# Mutating an antibody Fv against a PEGA domain protein

The target is a PEGA domain protein from Thermaceae.

Target sequence: MLLGGLGLWWRGRAPDPARPTLYPVEFRLEPPGPRASVAVLEAPEGSQMPVGVELAEVPGVVVFDRPGVYRIRVRVPGRVPVESLIEVPSPGGVSIHLR

Starting Fv, each chain numbered sequentially: VH: EVQLVQSGAEVKKPGESLKISCQAFGYDREFLQVEWIRQMPGQGLEWIGLIADLMKVINYNENFKGQATLSADKSSSTAYLQWSSLKASDTAMYFCARRSDDPDEQHALAYWGQGTMVTVSS VL: DVVMTQTPLSLPVTPGEPASISCTSGQSLLLSSGDSYLHWYLQKPGQSPKLLIYKVSNRLSGVPDRFSGSGSGTDFTLKISRVEAEDVGVYFCSQRRQSPLTFGQGTKLEIK

Co-folded model of the target and the binder:
């Protein structure tokens, strides 16, 4: 099978691509109790996750568009954000250690 | 290469609403993602917000919450900015933009539409 | 919001001479990776902004090497070693360390 995936568009007619595989990841906070927001600061090659904006609230599930290593920021309101590296997929979820 | 094509200039009266479009080419339409920036005449750049359709993310600058509404139509690869109850001070060039997919550049706005001039006057 | 302050706001330059633009952020733009999310854009007259330099010092492909960026943390500089007529426009620094994305006020570079 040739994977010539050039990602090119032409003359306003593009094939309807297959829906991309998505990777839900459960986020837990340690210690539990606070609620926080999550942003992606760095995404792996090929990811089209929005970067530098708050994506979702945690604890909870955040959905990623590609496997790889992500740098994320977790912010509890009024506190200094925590940066962490996570790997996707993560079927057991991730625990973010607050400060 | 990604290209962003915006709808044409508009002349509006105070109190009217606005809906402008940004059609994207050169990427997988499942990943429609657009940011909106405005530039008032002779002034700097203000970020309005971001919509990423696949991830169901809409993020607004707090200064524009309640005024701006972002939406997307994946089937036409088009993002929209709606603005309710325009004021004369909303006269501006409105840009759509998109980040690079390059991991080293993904925080920057690599692709910009040509801009849509919106004039709000009596 | 992270306030970005540019100086000067107006920069008349004789062709062939150097130019320097300062950008100061109200908060550190440094990530734990060591990168700073400080970018430079040029808006030529009648055009949309175009990315020139990303993460302080990295020139986008096609940007002449007379453009250079430096700095870290909160203080950043864009330099043009020898200004040419095509360099006329408004230069903006920006940060993406935190939402909302914010820009400096712009520096209008003109040939005098």
């Amino acid at each position: 099978m040739l994977l010539g995936g050039l990602g090119l568009w032409w003359r306003g007619r593009a094939p309807d691509p297959a829906r991309p595989t998505l990777y839900p990841v459960e986020f837990r906070l340690e210690p539990p109790g606070p609620r926080a927001s999550v942003a992606v600061l760095e995404a792996p090659e090929g990811s089209q996750m929005p970067v530098g904006v708050e994506l979702a609230e945690v604890p909870g599930v955040v959905v990623f568009d590609r496997p790889g290593v992500y740098r994320i920021r977790v912010r509890v309101p009024g506190r200094v954000p925590v940066e962490s590296l996570i790997e996707v997929p993560s079927p057991g979820g991730v625990s973010i250690h607050l400060r | 290469e990604v290209q962003l094509v915006q709808s044409g200039a508009e002349v509006k009266k105070p109190g009217e609403s606005l809906k402008i479009s940004c059609q994207a080419f050169g990427y997988d339409r499942e990943f429609l993602q657009v940011e909106w920036i405005r530039q008032m005449p002779g002034q700097g750049l203000e970020w309005i917000g971001l919509i990423a359709d696949l991830m169901k993310v809409i993020n607004y600058n707090e200064n524009f919450k309640g005024q701006a509404t972002l939406s997307a139509d994946k089937s036409s690869s088009t993002a929209y900015l709606q603005w309710s109850s325009l004021k004369a001070s909303d006269t501006a060039m409105y840009f759509c933009a998109r980040r690079s997919d390059d991991p080293d550049e993904q925080h920057a706005l690599a692709y910009w539409g040509q801009g849509t001039m919106v004039t709000v006057s009596s | 919001d992270v306030v970005m302050t540019q100086t000067p706001l107006s920069l008349p330059v004789t062709p062939g001479e150097p130019a320097s633009i300062s950008c100061t952020s109200g908060q550190s733009l440094l990530l734990s990776s060591g990168d700073s999310y400080l970018h430079w854009y040029l808006q030529k007259p009648g055009q949309s902004p175009k990315l020139l330099i990303y993460k302080v010092s990295n020139r986008l492909s096609g940007v002449p090497d007379r453009f250079s960026g430096s700095g870290s943390g909160t203080d950043f500089t864009l330099k043009i070693s020898r200004v040419e007529a095509e360099d006329v426009g408004v230069y903006f620094c920006s940060q993406r360390r935190q939402s909302p994305l914010t820009f400096g006020q712009g520096t209008k570079l003109e040939i005098k």

All structures and binding effects described here are computed predictions, and none has been measured.

## Round 1: heavy P103R

Heavy Pro103, in CDR-H3, rests against target Glu45. Replacing it with arginine is predicted to strengthen binding, and the mutant becomes the incumbent. Arg103 lies against target Pro44 and Glu45 and hydrogen-bonds to Glu45 through its backbone. Losing proline frees a backbone NH, and a positive side chain probably suits this acidic stretch.

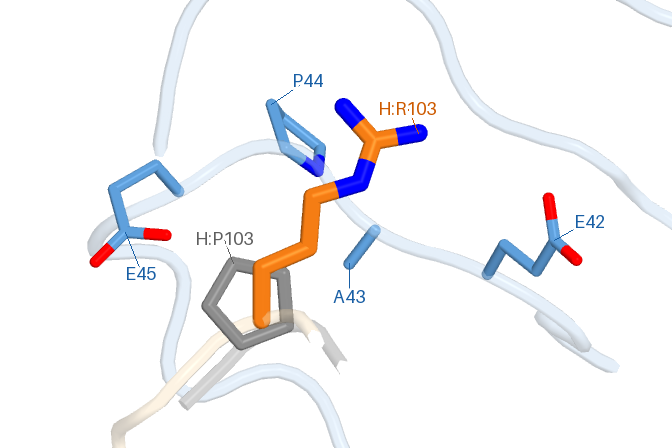
Heavy P103R near target Glu42 to Glu45, with the old side chain gray, the new one orange and target residues blue. Here and below, any dashes link polar atoms that lie close in one sampled model; only those that persist from model to model count as bonds in the text.

## Round 2: heavy Q106R and light L31Y

Heavy Gln106 (CDR-H3) contacts target Glu42, Ala43 and Val51 and hydrogen-bonds to the Ala43 backbone, while light Leu31 (CDR-L1) touches target Leu41. The double mutant falls far behind in the prediction. Arg106 bonds instead to the backbone of target Pro44 and Ser47. Tyr31 still meets Leu41, but light Tyr37 loses its hydrogen bond there. Either larger side chain may disturb the fit.

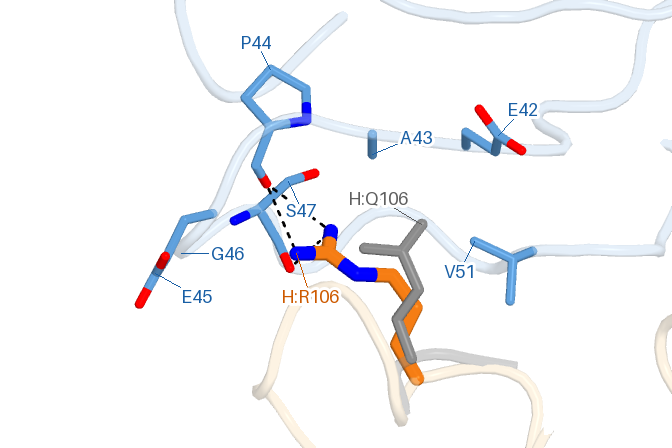
Heavy Q106R beside target Glu42 to Ser47 and Val51.

## Round 3: heavy R98P and R99H

In CDR-H3, heavy Arg98 hydrogen-bonds to target Gln48, and heavy Arg99 to the backbone of target Ser47 and Met49. Mutating both is predicted to weaken binding severely. Neither Pro98 nor His99 keeps a stable contact, suggesting that the long arginines anchor this target loop.

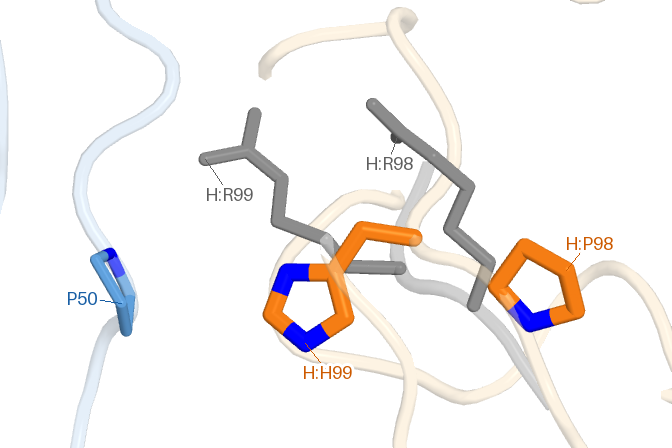
Heavy R98P and R99H near target Pro50, with the old binder overlaid on the new pose.

## Round 4: heavy D28N

Heavy Asp28, in CDR-H1, only grazes target Pro17. Asparagine is predicted to be neutral, so the incumbent stays. Asn28 sits more firmly against Pro17, but this peripheral contact and the lost charge appear to matter little.

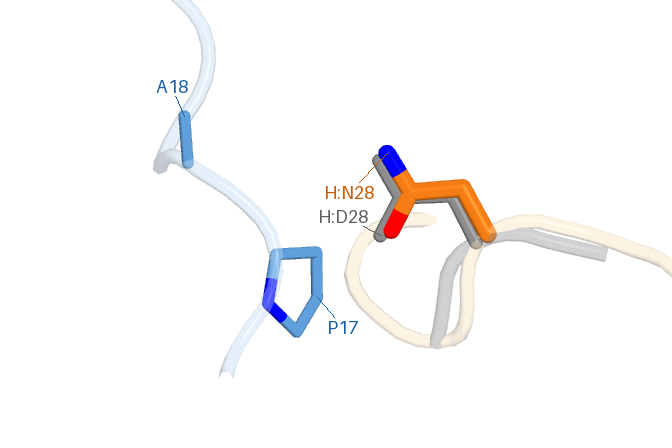
Heavy D28N beside target Pro17 and Ala18.

## Round 5: heavy D101P and light Q98D

Heavy Asp101 (CDR-H3) hydrogen-bonds to target Gln48, and light Gln98 (CDR-L3) to target Arg75. Together the mutations are predicted to boost binding, and both are carried forward. Pro101 merely brushes target Gly46 to Gln48, whereas Asp98 forms salt bridges with target Arg73 and Arg75, despite the nearby Glu54. Charge pairing is a plausible source of the gain, though proline may also help by stiffening CDR-H3.

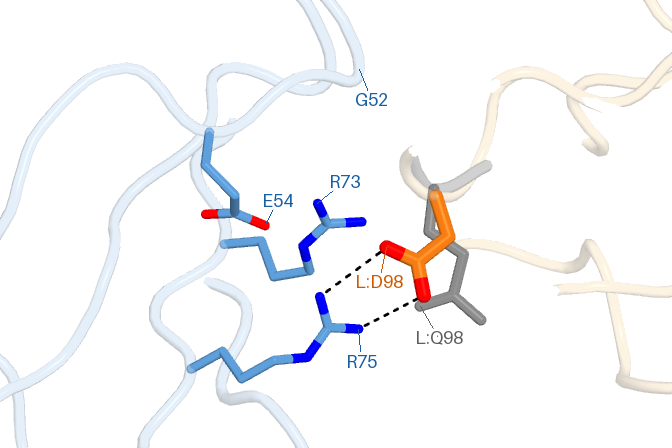
Light Q98D among target Gly52, Glu54, Arg73 and Arg75.

## Round 6: heavy Q33K and light L31M

Heavy Gln33, in CDR-H1, hydrogen-bonds to the target Gln48 backbone and lies against Pro50. Light Leu31 contacts target Leu41. This variant is expected to be a much weaker binder. Lys33 only skims the target loop, and although Met31 still reaches Leu41, light Ser32 loses its backbone bond to target Glu83. Either loss could contribute.

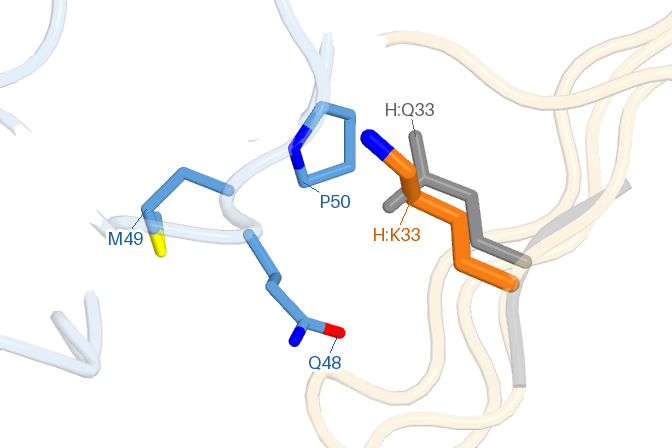
Heavy Q33K beside target Gln48, Met49 and Pro50.

## Round 7: heavy R99N and light L31K

Heavy Arg99 binds the backbone of target Ser47 and Met49 and leans on Gln48, while light Leu31 meets target Leu41. The pair is predicted to diminish binding. Lys31 retains its contact, but Asn99 just grazes target Val51. Like histidine, asparagine is probably too short to replace arginine, although the lysine may share the blame.

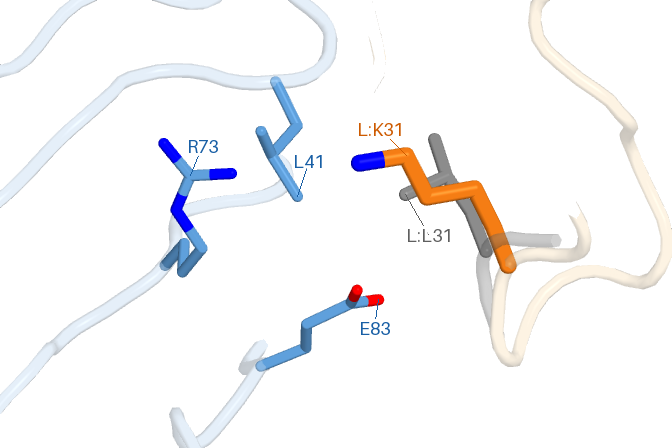
Light L31K near target Leu41, Arg73 and Glu83.

## Round 8: heavy Q33R and N59Y

Heavy Gln33 engages target Gln48 and Pro50. Heavy Asn59, in CDR-H2, touches target Val53 and hydrogen-bonds to the Glu54 backbone. The prediction is for strongly weakened binding. Arg33 bonds to Gln48 but gives up Pro50, and Tyr59 keeps Val53 but loses the backbone bond. Each original amide combines packing with hydrogen bonding, which the larger replacements seem unable to do.

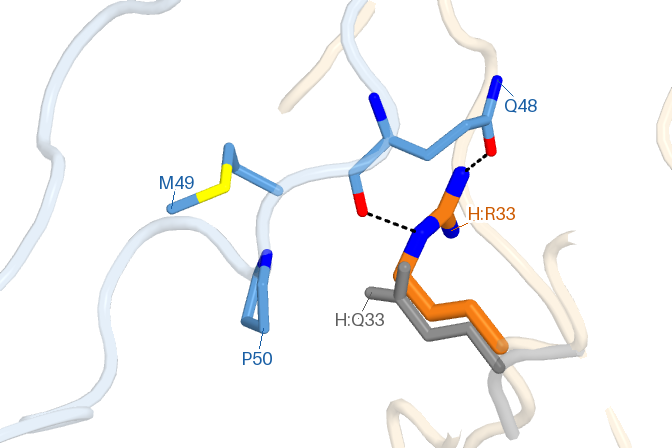
Heavy Q33R against target Gln48, Met49 and Pro50.

## Round 9: heavy L54F and light L31D

Heavy Leu54 (CDR-H2) nestles against target Pro20 and Leu22, and light Leu31 against target Leu41. Predicted binding is essentially unchanged, and neither mutation is kept. Phe54 shifts to target Gln48, while Asp31 gains a salt bridge with target Arg71 but sits near the like-charged Glu42. Gains and losses may cancel.

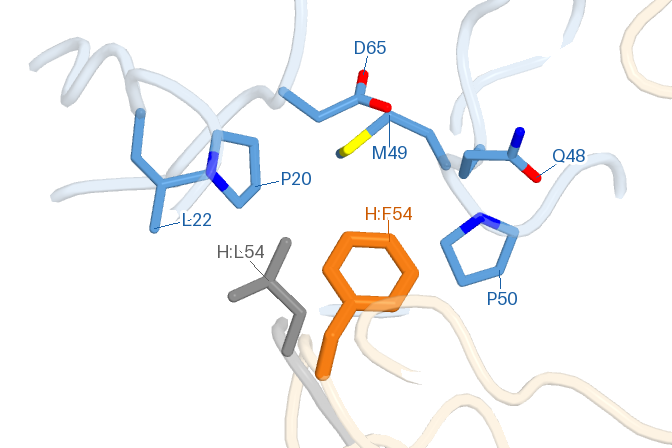
Heavy L54F with target Pro20, Leu22, Gln48 to Pro50 and Asp65.

## Round 10: heavy H107S and light S33N

Heavy His107 (CDR-H3) hydrogen-bonds to the target Leu41 backbone and touches Val51. Light Ser33 (CDR-L1) makes only glancing contact with target Glu42 and Arg71. This variant comes out ahead in the prediction and becomes the incumbent. Asn33 hydrogen-bonds to Glu42 and lies against Arg71, while Ser107 hardly reaches Val51, which light Arg96 now contacts. The longer amide may outweigh the lost histidine contacts, or serine may relieve crowding.

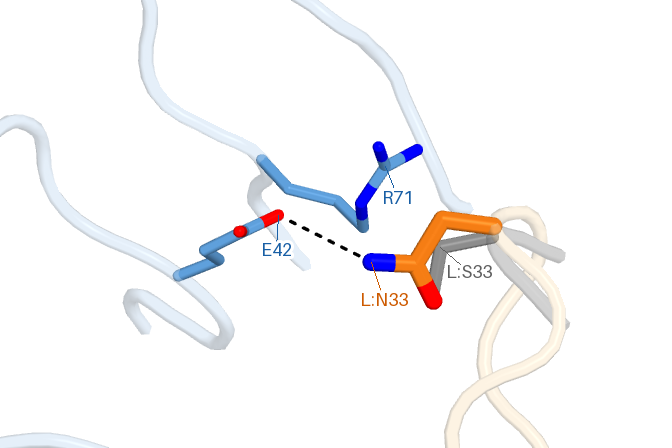
Light S33N beside target Glu42 and Arg71.

## Round 11: heavy E30I and R98P

Heavy Glu30 (CDR-H1) rests on target Pro20, and heavy Arg98 hydrogen-bonds to target Gln48. The combination is predicted to be highly deleterious. Ile30 spreads across target Pro17, Ala18 and Pro20, but Pro98 again has no lasting contact. R98P is shared with round 3 and is the likelier cause, perhaps also distorting the base of CDR-H3, though it is never tested alone.

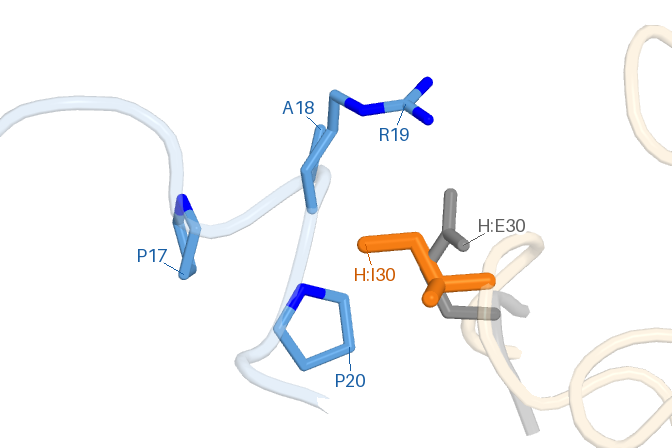
Heavy E30I alongside target Pro17 to Pro20.

## Round 12: heavy S107I and light R97Q

Heavy Ser107 lightly touches target Val51. Light Arg97 (CDR-L3) forms a salt bridge with target Glu83 and bonds through its own backbone to the like-charged target Arg73. A weaker binder is expected from these mutations. Ile107 makes fuller contact with Val51, and Gln97 keeps the backbone bond but loses the salt bridge. That loss, or renewed bulk at heavy position 107, may be responsible.

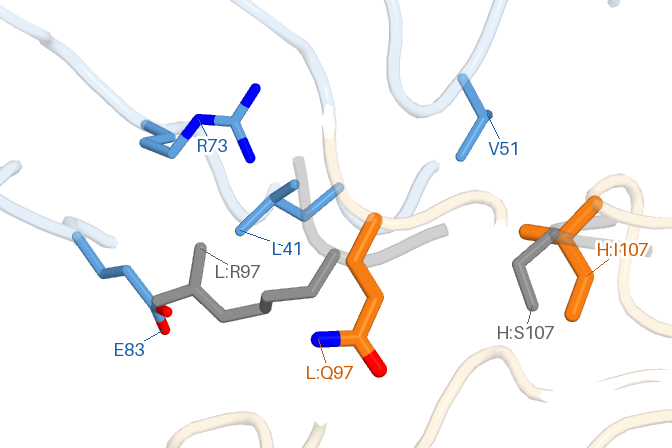
Light R97Q and heavy S107I with target Leu41, Val51, Arg73 and Glu83.

## Round 13: heavy Q33F

Heavy Gln33 bridges the target Gln48 backbone and Pro50. On its own, phenylalanine here is predicted to weaken binding. The ring keeps Pro50 but cannot form the hydrogen bond. Together with the lysine and arginine variants, this suggests that the position needs both interactions, which only glutamine supplies among the residues tried.

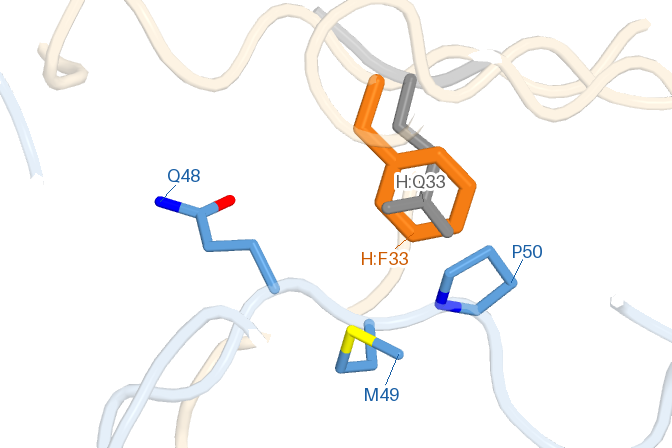
Heavy Q33F next to target Gln48, Met49 and Pro50.

## Round 14: heavy A52I and light Y37P

Heavy Ala52 (CDR-H2) sits against target Pro50. Light Tyr37 (CDR-L1) contacts target Leu41 and hydrogen-bonds to its backbone. In the prediction, this pair comes out far behind. Pro37 loses its hold on the target, and Ile52 keeps Pro50 while heavy Gln33 loses it. Both the missing tyrosine and crowding around Pro50 are plausible causes.

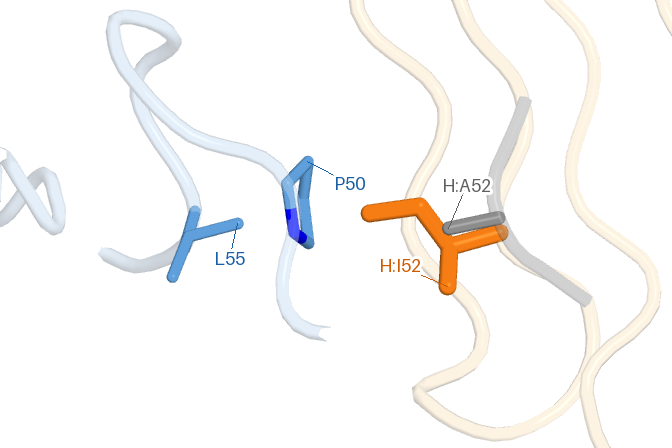
Heavy A52I near target Pro50 and Leu55.

## Round 15: light L30K

Light Leu30, in CDR-L1, is only marginally in contact with target Glu83. Lysine makes no appreciable difference to predicted binding and is not retained. Lys30 stays just as peripheral and forms no salt bridge, so its charge probably goes unused.

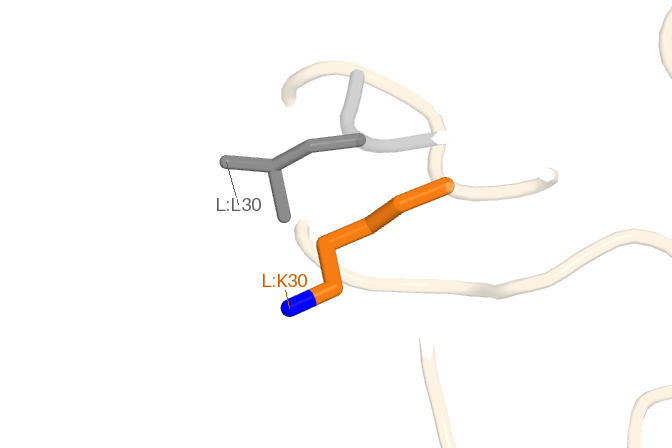
Light L30K, with no target residue close enough to be drawn.

## Round 16: heavy F31S and light D98G

Heavy Phe31 (CDR-H1) spans target Pro20, Gln48 and Asp65, and light Asp98 pairs with target Arg73 and Arg75. These mutations are predicted to be deleterious. Ser31 retains only Gln48, and Gly98 has no side chain for salt bridges. The lost aromatic surface and the lost charge pairing could each explain the decline.

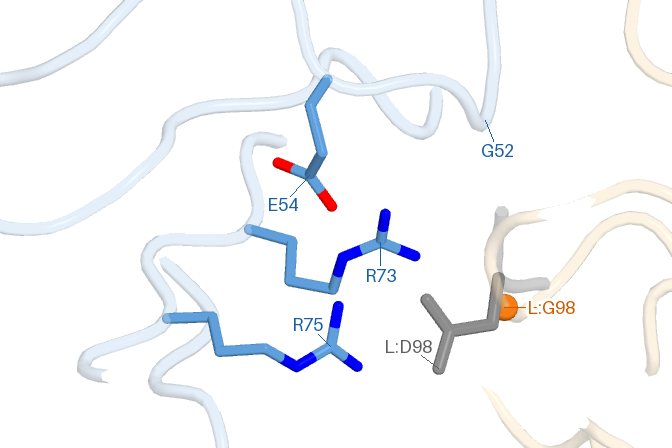
Light D98G near target Gly52, Glu54, Arg73 and Arg75.

## Round 17: heavy V57R and light L31F

Heavy Val57 (CDR-H2) touches target Leu55, and light Leu31 now contacts target Leu41 and Arg71. The mutations are predicted to diminish binding sharply. Arg57 keeps Leu55 and adds a hydrogen bond to the target Glu54 backbone, while Phe31 keeps only Leu41. These contacts do not readily explain so large a drop, although the other aromatic at light position 31, tyrosine, also accompanies one.

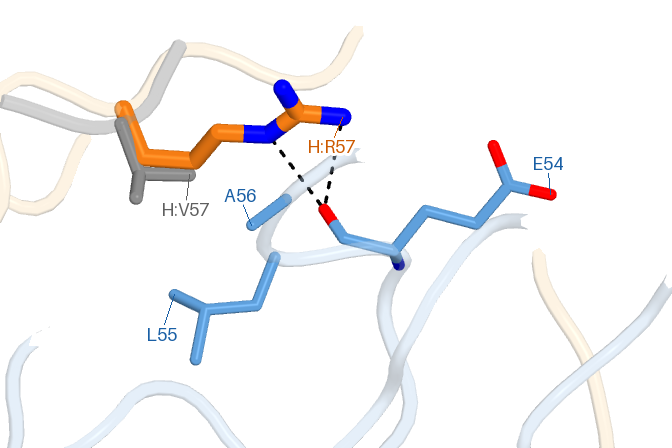
Heavy V57R beside target Glu54, Leu55 and Ala56.

## The final design

The best design is the incumbent from round 10, carrying heavy D101P, P103R and H107S and light S33N and Q98D. It is expected to be a much stronger binder than the starting Fv, and its interface is modelled with confidence.

Final sequence: VH: EVQLVQSGAEVKKPGESLKISCQAFGYDREFLQVEWIRQMPGQGLEWIGLIADLMKVINYNENFKGQATLSADKSSSTAYLQWSSLKASDTAMYFCARRSPDRDEQSALAYWGQGTMVTVSS VL: DVVMTQTPLSLPVTPGEPASISCTSGQSLLLSNGDSYLHWYLQKPGQSPKLLIYKVSNRLSGVPDRFSGSGSGTDFTLKISRVEAEDVGVYFCSQRRDSPLTFGQGTKLEIK

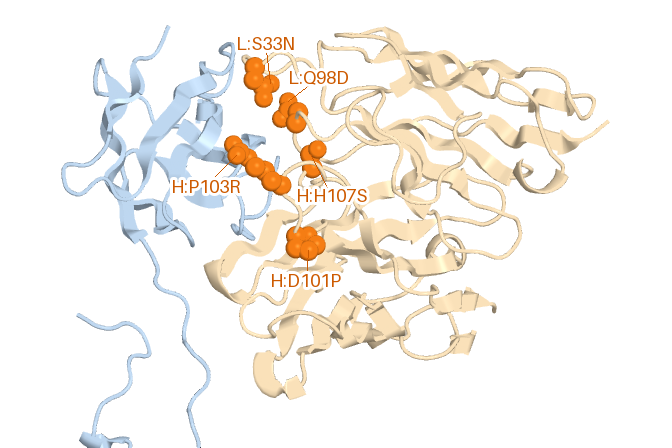
The final complex, with the target pale blue, the binder pale orange and side chains that differ from the start as orange spheres.

## What the target wants from a binder

The predictions favor hydrogen-bond donors that reach the target loop from Ala43 to Glu54, largely through its backbone. Long arginines serve at heavy positions 98, 99 and 103, the last also pairing with target Glu42 in the final model. Amides serve at heavy 33, 59 and 106. Heavy Trp47, Leu50 and Ala52 supply nonpolar surface around target Pro50 and Val53, and heavy Phe31 covers target Pro20.

Along the target's strands, the predictions favor matched charges: light Asp98 against Arg73 and Arg75, and light Arg97 against Glu83. Light Asn33 offers a neutral amide between target Glu42 and Arg71, while light Tyr37 and Leu31 hold target Leu41. Small residues fit at heavy 101 and 107, proline and serine respectively, and heavy 28 and light 30 look tolerant.

The modelled results argue against replacing heavy Gln33, shortening the heavy arginines at 98 and 99, removing the CDR-L3 salt bridges, putting proline at light 37, or placing an aromatic at light 31. Most of these changes come paired with another mutation, so their individual effects remain inferences.